The target was a methylated-DNA-[protein]-cysteine S-methyltransferase DNA binding domain-containing protein from Actinomycetes, or possibly one domain of it: MDSVTDRVVEVVDSIPEGRVMTYGAVARVAGTGARAVGRVLHDGGHDIPWWRVVDAGGRPYGAATEYVRKRFLEESTPLDVDRRGTVVNLATASWSPDERHA

The starting binder was a nanobody of 123 residues, numbered here sequentially along the chain: QVQLVESGGALVQPGGSLRLSCAASGFTVRSYGTRWYRQAPGKEREWVAGISSKLAITSYEDSVKGRFTISRDDARNTVYLQMNSLKPEDTAVYYCAASNVFRRPGDDSAAYWGQGTQVTVSS

Predicted structure:
């Protein structure tokens, strides 16, 4: 029996280095809502690349900016710079499961 | 005992194809995410492709997308990497790795690695 938490964890763990998904995109693949995705990430306790989940503006979950910036740099994640700081460039970095994998 | 054994590495000419296998024992490939990594001489190990546990979500590093296909045979407990249109840049030791992402804080971190299989693309 697959829980919402299990499905969200599985989707987030699948996001490649240098790529991101929005909360809504994760929710659609996991068969749940964006608020449930946010809850799973907030609750924590999983060894997954949670920083690869971002809001619609390209801002990552949480405010651990030094840690997240380090991860984005290590992974060569495309970033934008705006007046408020650095956000992920969604046009370039957005990822979804490849439908041609079968 | 948890074990991953890679096989299928060989010397091939550019443009050729290979299929790598990652046979698992001690756990079920359907229950863990499995990933392929590669390491070329003098370079850091890099992620190549992955397949998730129950949802079987596949993902690929950009330079191999469209050329490599990861797949899984639950009955044989084996993960495959089909490599087409091979280039000299694909020359590396290829490793499969598996981990249980549902670990809690304080649990032993367990990324299980195979010994690697050499792929050489040269004319």
């Amino acid at each position: 029996m697959d829980s919402v938490t299990d499905r969200v964890v599985e989707v987030v763990d699948s996001i490649p280095e240098g790529r991101v998904m929005t909360y809504g995109a994760v929710a659609r693949v996991a068969g749940t809502g964006a608020r449930a995705v946010g809850r799973v990430l907030h609750d924590g306790g999983h060894d997954i690349p949670w920083w690869r989940v971002v809001d619609a503006g390209g801002r990552p979950y949480g405010a651990a900016t030094e840690y997240v910036r380090k991860r984005f740099l290590e992974e060569s994640t495309p970033l934008d710079v705006d007046r408020r700081g650095t956000v992920v460039n969604l046009a370039t970095a957005s990822w979804s499961p490849d439908e041609r994998h079968a | 005992q948890v074990q991953l054994v890679e096989s299928g590495g060989a010397l091939v000419q550019p443009g050729g194809s290979l299929r790598l296998s990652c046979a698992a024992s001690g756990f079920t490939v359907r229950s863990y995410g499995t990933r392929w990594y590669r390491q070329a001489p003098g370079k850091e190990r890099e992620w190549v492709a992955g397949i998730s546990s129950k949802l079987a979500i596949t993902s690929y590093e950009d330079s191999v997308k469209g050329r490599f296909t990861i797949s899984r045979d639950d009955a044989r407990n084996t993960v495959y990497l089909q490599m087409n249109s091979l280039k000299p840049e694909d020359t590396a030791v290829y490793y499969c790795a598996a981990s249980n992402v549902f670990r809690r804080p304080g649990d032993d971190s367990a990324a299980y690695w195979g010994q690697g299989t050499q792929v050489t693309v040269s004319s």

The site was rich in acidic residues. One target helix presented Glu10 and Asp13 beside Val9 and Val11, and a nearby loop presented Asp47. The binder's CDR2 hydrogen-bonded to Glu10, its CDR1 residue Arg35 formed a salt bridge with Asp13, and its CDR3 stretched from the helix to Asp47. Every structure and binding effect described here was computed, not measured. Each variant was built on the best design so far, the incumbent, and compared with it.

We begin with S53G and S59V, which together ranked lower than the start. Binder Ser53 had hydrogen-bonded to target Glu10, and binder Ser59 had rested against target Trp95. Both hydroxyls were now gone, but the variant could not be placed reliably, and neither edit could be blamed alone.

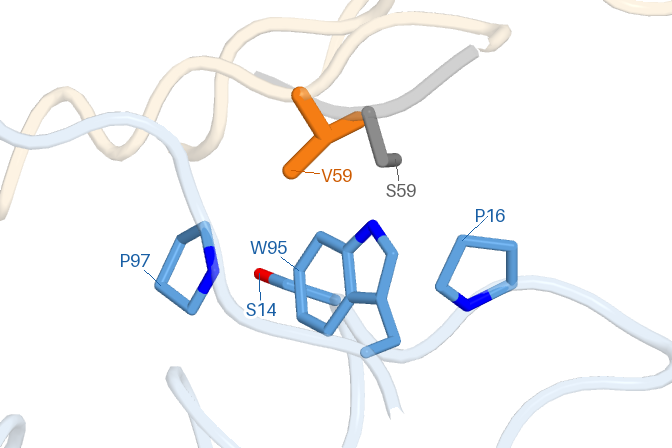
S59V is shown near target Trp95 and Pro97, with the old side chain gray, the new one orange and target residues blue. Dashes in these pictures mark polar contacts in a single prediction; only those that persist from model to model count as bonds in the text.

S99R, in CDR3, gave a predicted gain. The serine had made no lasting contact, whereas the arginine formed salt bridges with target Asp13 and Asp47 and hydrogen-bonded to the Asp47 backbone. A long, positively charged side chain apparently suited the space between these acids, which serine was too short to span. The edit was carried forward.

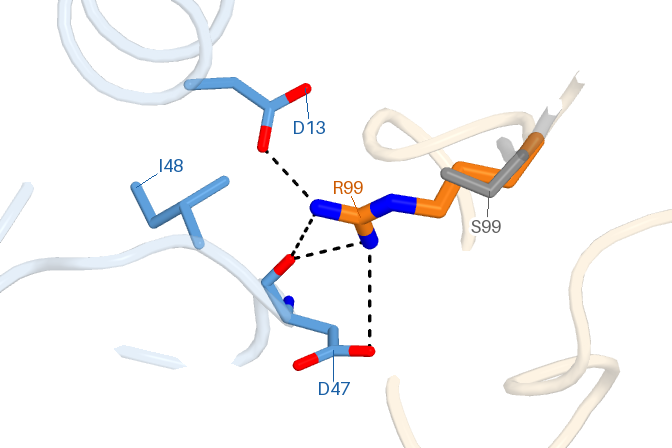
S99R is shown with target Asp13, Asp47 and Ile48.

With V101P and D107P, predicted binding improved. Binder Pro101 kept the valine's packing against target Val9 and Asp13, though not Ile48, and added a main-chain hydrogen bond with Asp47. Binder Pro107 had no stable partner, but nearby Pro105 gained contact with target His46 and Asp47. The prolines may have stiffened CDR3, and removing an aspartate may have eased repulsion from the acidic surface. Both joined the incumbent.

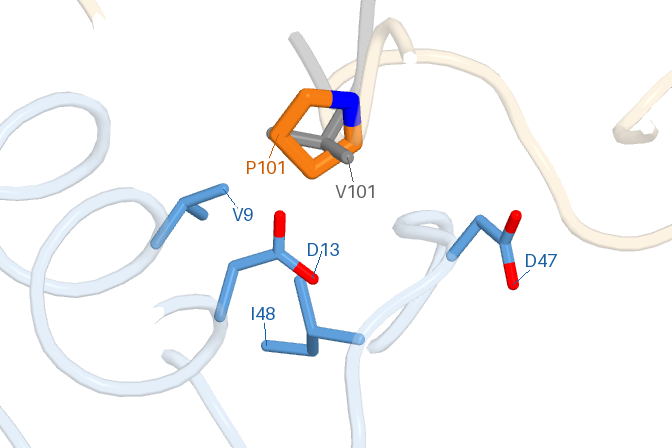
V101P is shown with target Val9, Asp13, Asp47 and Ile48.

Pairing K54R with A110Y brought a predicted loss. Binder residue 54 bonded to target Glu10 through its backbone either way, and residue 110 made no regular contact in either form. Elsewhere, binder Pro101 and Arg103 lost their main-chain bonds to target Asp47, which suggested an indirect disturbance of CDR3.

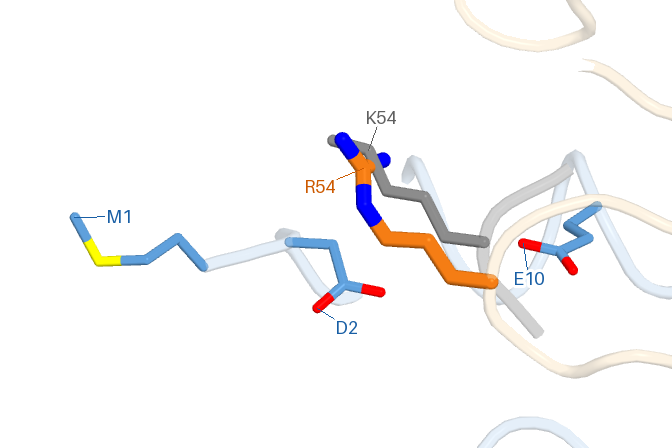
K54R is shown with target Met1, Asp2 and Glu10.

The variant with S52Q, S53Q and S109H ranked far lower. Binder Ser52 and Ser53 had hydrogen-bonded to target Glu10, and Ser109 had lain against target Asp47. No dependable arrangement emerged for the new complex. Glutamine can also donate hydrogen bonds, but its extra length may have fitted poorly so close to the helix.

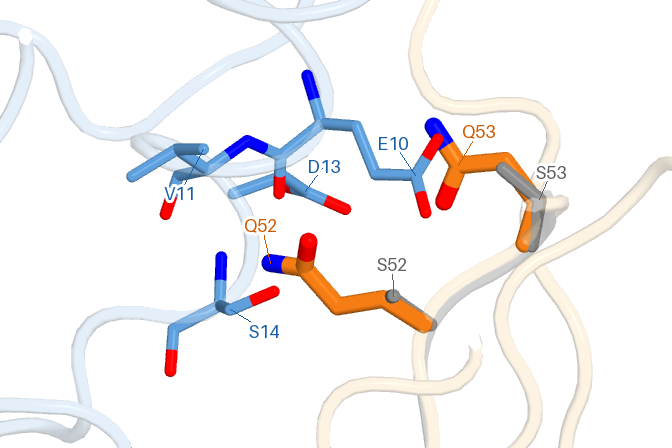
S52Q and S53Q are laid onto the earlier pose beside target Glu10 and Asp13.

G33L, K54R and I57L together produced a large predicted loss. Binder Leu33 only grazed target Asp13, Arg54 gained a salt bridge with target Asp2, and Leu57 exchanged target Ser14 for Val29. Meanwhile, binder Pro101 lost its hold on target Val9 and Asp47. The added charge pair evidently did not make up for the other changes.

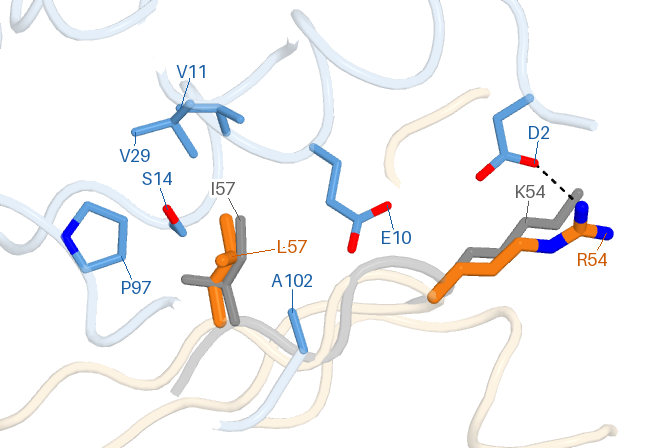
I57L and K54R are shown with target Asp2, Glu10, Ser14 and Val29.

Predicted binding was sharply reduced by T58P with R104L. Binder Thr58 had hydrogen-bonded to the backbone of target Asp98, and Arg104 had leaned on target Gly45. Proline lacks threonine's hydroxyl and constrains the chain, but the variant's position was too uncertain to show what had given way.

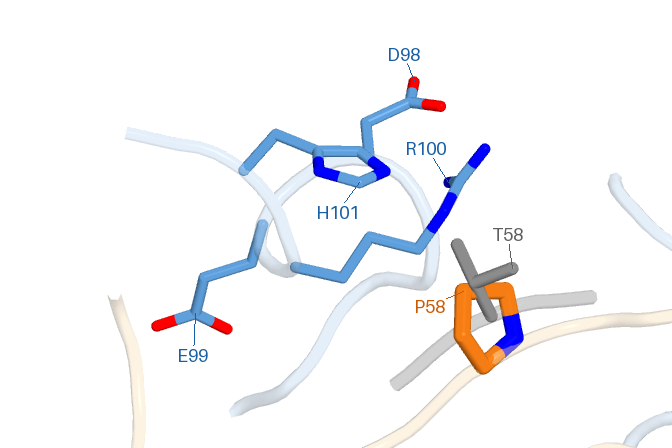
T58P is shown with target Asp98, Glu99, Arg100 and His101.

R104L alone also ranked far lower. The leucine gave up the arginine's contact with target Gly45 and merely brushed Asp47, while binder Pro105 lost contact with target His46. In this version of CDR3, the single edit seemed enough to loosen the fit against the target loop.

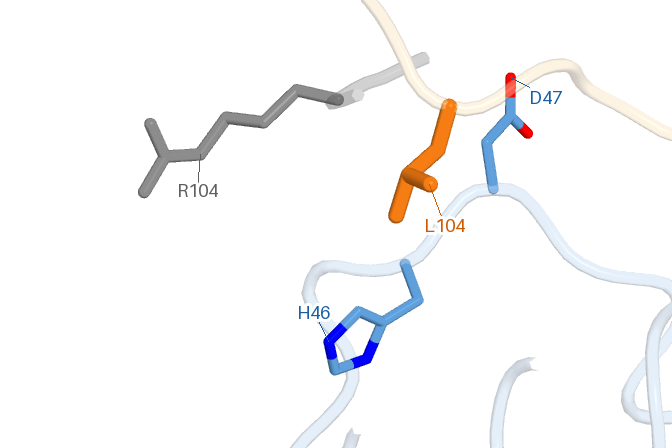
R104L is shown near target His46 and Asp47, with the old binder laid onto the new pose.

G33L by itself, in CDR1, gave a predicted loss. The glycine had no steady partner, and the leucine scarcely reached target Asp13, while binder Ser52 stopped packing against target Glu10. The added bulk may have nudged CDR2 while offering little in return.

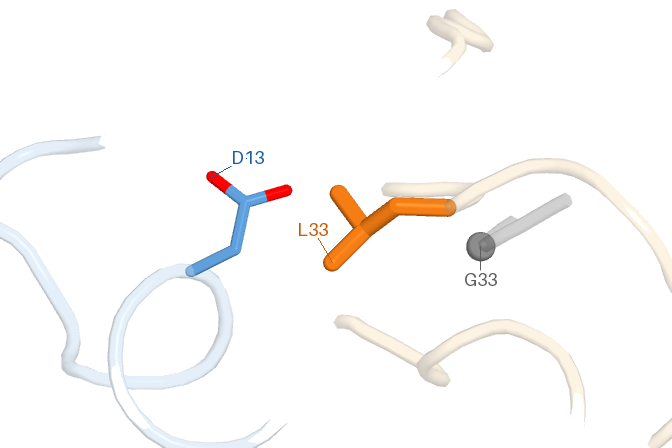
G33L is shown beside target Asp13.

Combining L55W, I57L and R103Q greatly reduced predicted binding. Binder Leu55 had packed against target Arg7 and Glu10, and Ile57 against target Val11, Ser14 and Pro97. Binder Arg103 had shared a backbone bond with target Asp47. A bulky ring and altered branching might have spoiled the CDR2 fit, though there was no trustworthy model of the complex to confirm it.

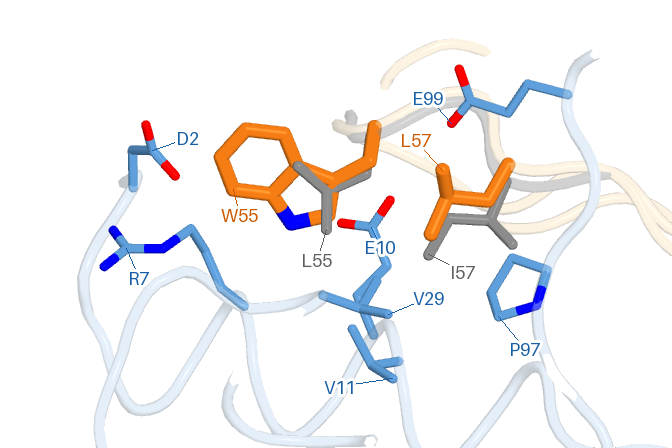
I57L and L55W are laid onto the earlier pose near target Arg7, Glu10, Val11 and Pro97.

Next came S53Y, R104L and P105T, and this variant ranked higher. Binder Tyr53 kept the backbone bond to target Glu10 and replaced the serine's side-chain bond with packing. Binder Thr105 traded the proline's packing for hydrogen bonds to target Asp47, through both backbone and side chain. Binder Gly106 now bonded to Asp47 too, although Arg103 no longer did.

Unlike proline, threonine has a backbone NH and a hydroxyl, both good partners for a carboxylate. That may explain why Leu104, costly alone and still hardly touching the target, was tolerated here. No single edit could take the credit, and all three entered the incumbent.

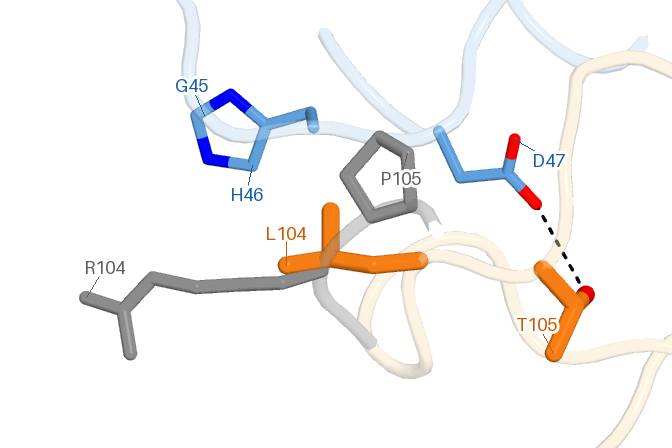
P105T and R104L are shown with target Gly45, His46 and Asp47, with the old binder laid onto the new pose.

Y53G left predicted binding essentially unchanged. Glycine made only glancing contact with target Glu10, where the tyrosine had packed and bonded, and binder Arg99 gained packing against target Asp13. The ring therefore seemed dispensable, but the incumbent kept Tyr53.

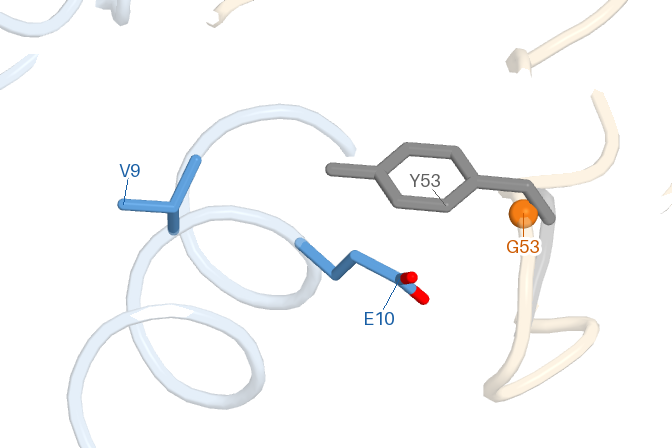
Y53G is shown with target Val9 and Glu10.

A large predicted loss followed L55E, T58Q and T105H. The binder sat differently, with His105 contacting target Asp47 but neither Glu55 nor Gln58 steadily engaged. Binder Thr58 had been marginal already, whereas Leu55 had packed against target Arg7 and Glu10. Putting a negative charge beside Glu10 was one plausible cause.

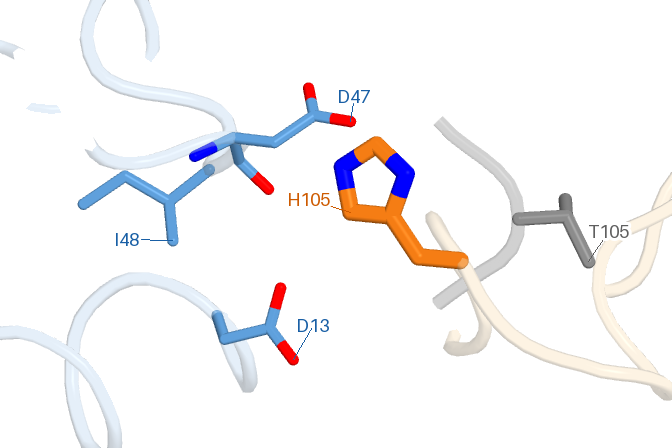
T105H is shown with target Asp13, Asp47 and Ile48, with the old binder laid onto the new pose.

With L104Y and P107K, the design ranked far lower. Binder residue 104 stayed at the fringe of target Asp47. Binder Pro107 had by now settled against target Ile48 and Trp51, and lysine lost that nonpolar contact. The backbone bonds from binder Thr105 and Gly106 to Asp47 also vanished, consistent with a shift in the loop.

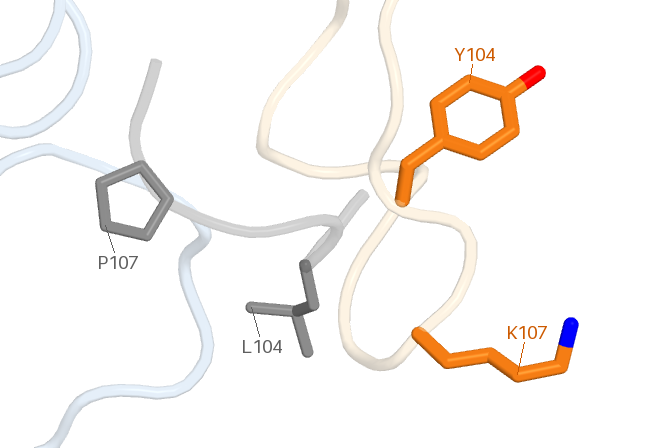
P107K and L104Y are shown with the old binder laid onto the new pose and no target residue close enough to draw.

The single edit P101I reduced predicted binding. Isoleucine still packed against target Val9, Asp13 and Ile48, and even reached His46, but the main-chain bond with Asp47 disappeared. Next door, binder Phe102 lost target Asp6 and Val9. Proline's compact ring probably positioned the backbone and its neighbour better than a larger hydrophobic group could.

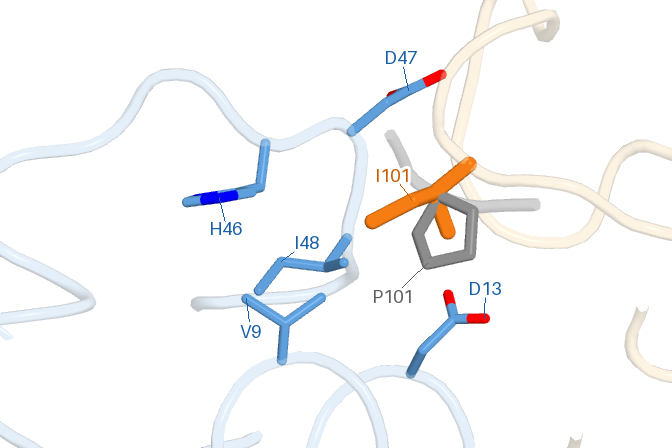
P101I is shown with target Val9, Asp13, His46, Asp47 and Ile48.

Y53F with I57M ranked lower. Binder Phe53 made the same contacts with target Glu10 as the tyrosine had. Binder Met57 kept target Val11 and Pro97 but exchanged Ser14 for Glu10, and binder Leu55 lost target Arg7. Since position 53 had tolerated even glycine, the flexible methionine was the likelier cause, though it was not tested alone.

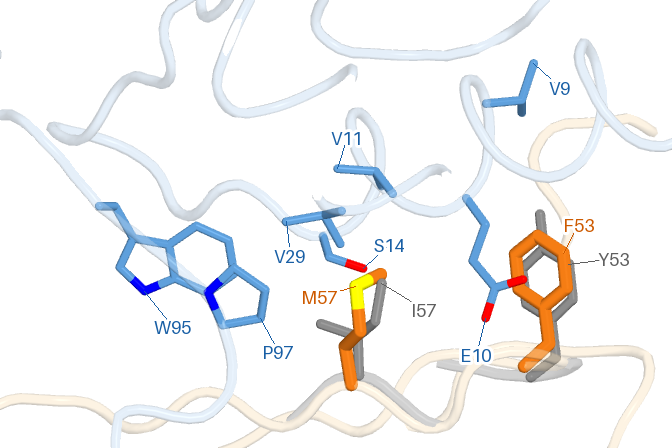
I57M and Y53F are shown with target Glu10, Val11, Ser14 and Pro97.

For L55T, P101V and F102Y, the predicted loss was large. The old residues had all packed along the helix bearing target Val9 and Glu10. In the new model the binder lay elsewhere, with Thr55 at target Leu79 and Asp80, Val101 at target Ser76, and Tyr102 at target Thr92. These contacts more likely reflected loss of the original fit than a useful second site.

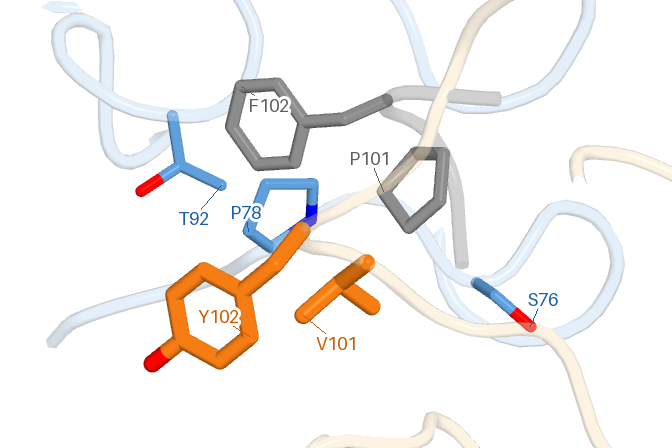
P101V and F102Y are shown with target Ser76, Pro78 and Thr92, with the old binder laid onto the new pose.

The combination of Y53R, L55K and P101T ranked far lower. It replaced the binder side chains that packed against target Arg7 and Glu10, along with the proline linking the target helix to Asp47, and yielded no convincing placement. Even at this acidic site, extra positive charge did not appear to substitute for shape.

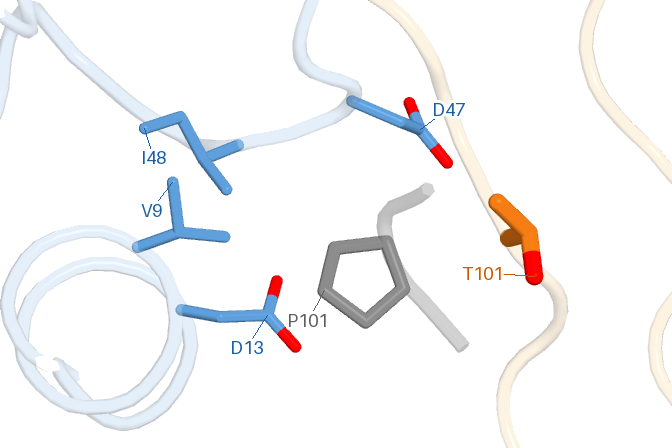
P101T is laid onto the earlier pose beside target Val9, Asp13, Asp47 and Ile48.

L55V with P107N strongly reduced predicted binding. Binder Leu55 had reached target Arg7 and Glu10, and Pro107 had covered target Ile48 and Trp51. A shorter valine and a polar asparagine could have weakened both patches, but the variant's own contacts could not be assigned with confidence.

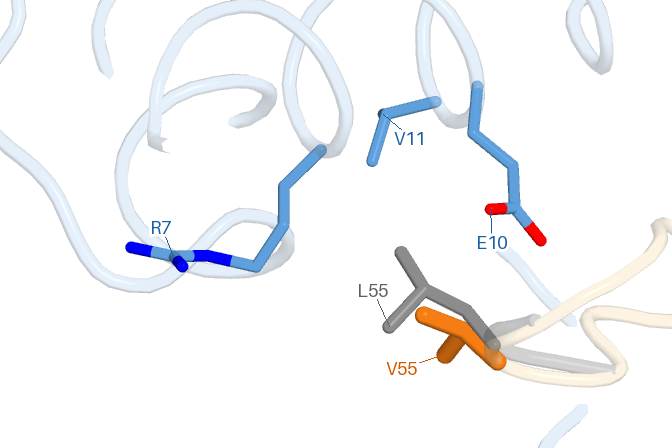
L55V is laid onto the earlier pose beside target Arg7, Glu10 and Val11.

The best design overall thus carried S53Y, S99R, V101P, R104L, P105T and D107P. It ranked far higher than the start, and its interface was predicted with moderate confidence.

Its sequence was: QVQLVESGGALVQPGGSLRLSCAASGFTVRSYGTRWYRQAPGKEREWVAGISYKLAITSYEDSVKGRFTISRDDARNTVYLQMNSLKPEDTAVYYCAARNPFRLTGPDSAAYWGQGTQVTVSS

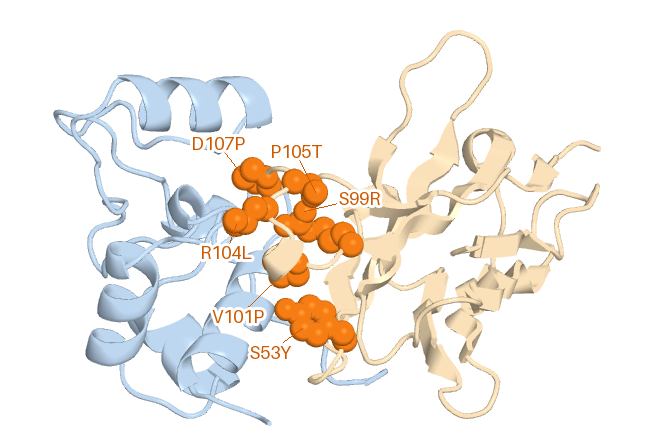
The final complex is shown with the target pale blue, the binder pale orange and the side chains that differ from the start as orange spheres.

So what did this target want from a binder? The predictions favored well-placed partners for its acids. Binder Arg35 met target Asp13, and Arg99, the only edit to give a gain on its own, bridged target Asp13 and Asp47. Small hydroxyl side chains and backbone groups supplied hydrogen bonds, from binder Ser52 and its CDR2 neighbours to target Glu10, and from binder Thr105 and Gly106 to target Asp47.

Around those bonds, the predictions favored nonpolar binder side chains of particular shapes: Leu55, Ile57 and Phe102 along the helix, a compact Pro101 between helix and loop, and Pro107 against target Ile48 and Trp51. Much of that evidence came from combined edits, and binder position 53 accepted either tyrosine or glycine. The predictions argued against bulk at binder position 33, against Leu104 while Pro105 remained, and against combinations that put charged or polar residues at 55, 101 or 107. Above all, they disfavored giving up CDR3's backbone bonds to target Asp47 without supplying new ones.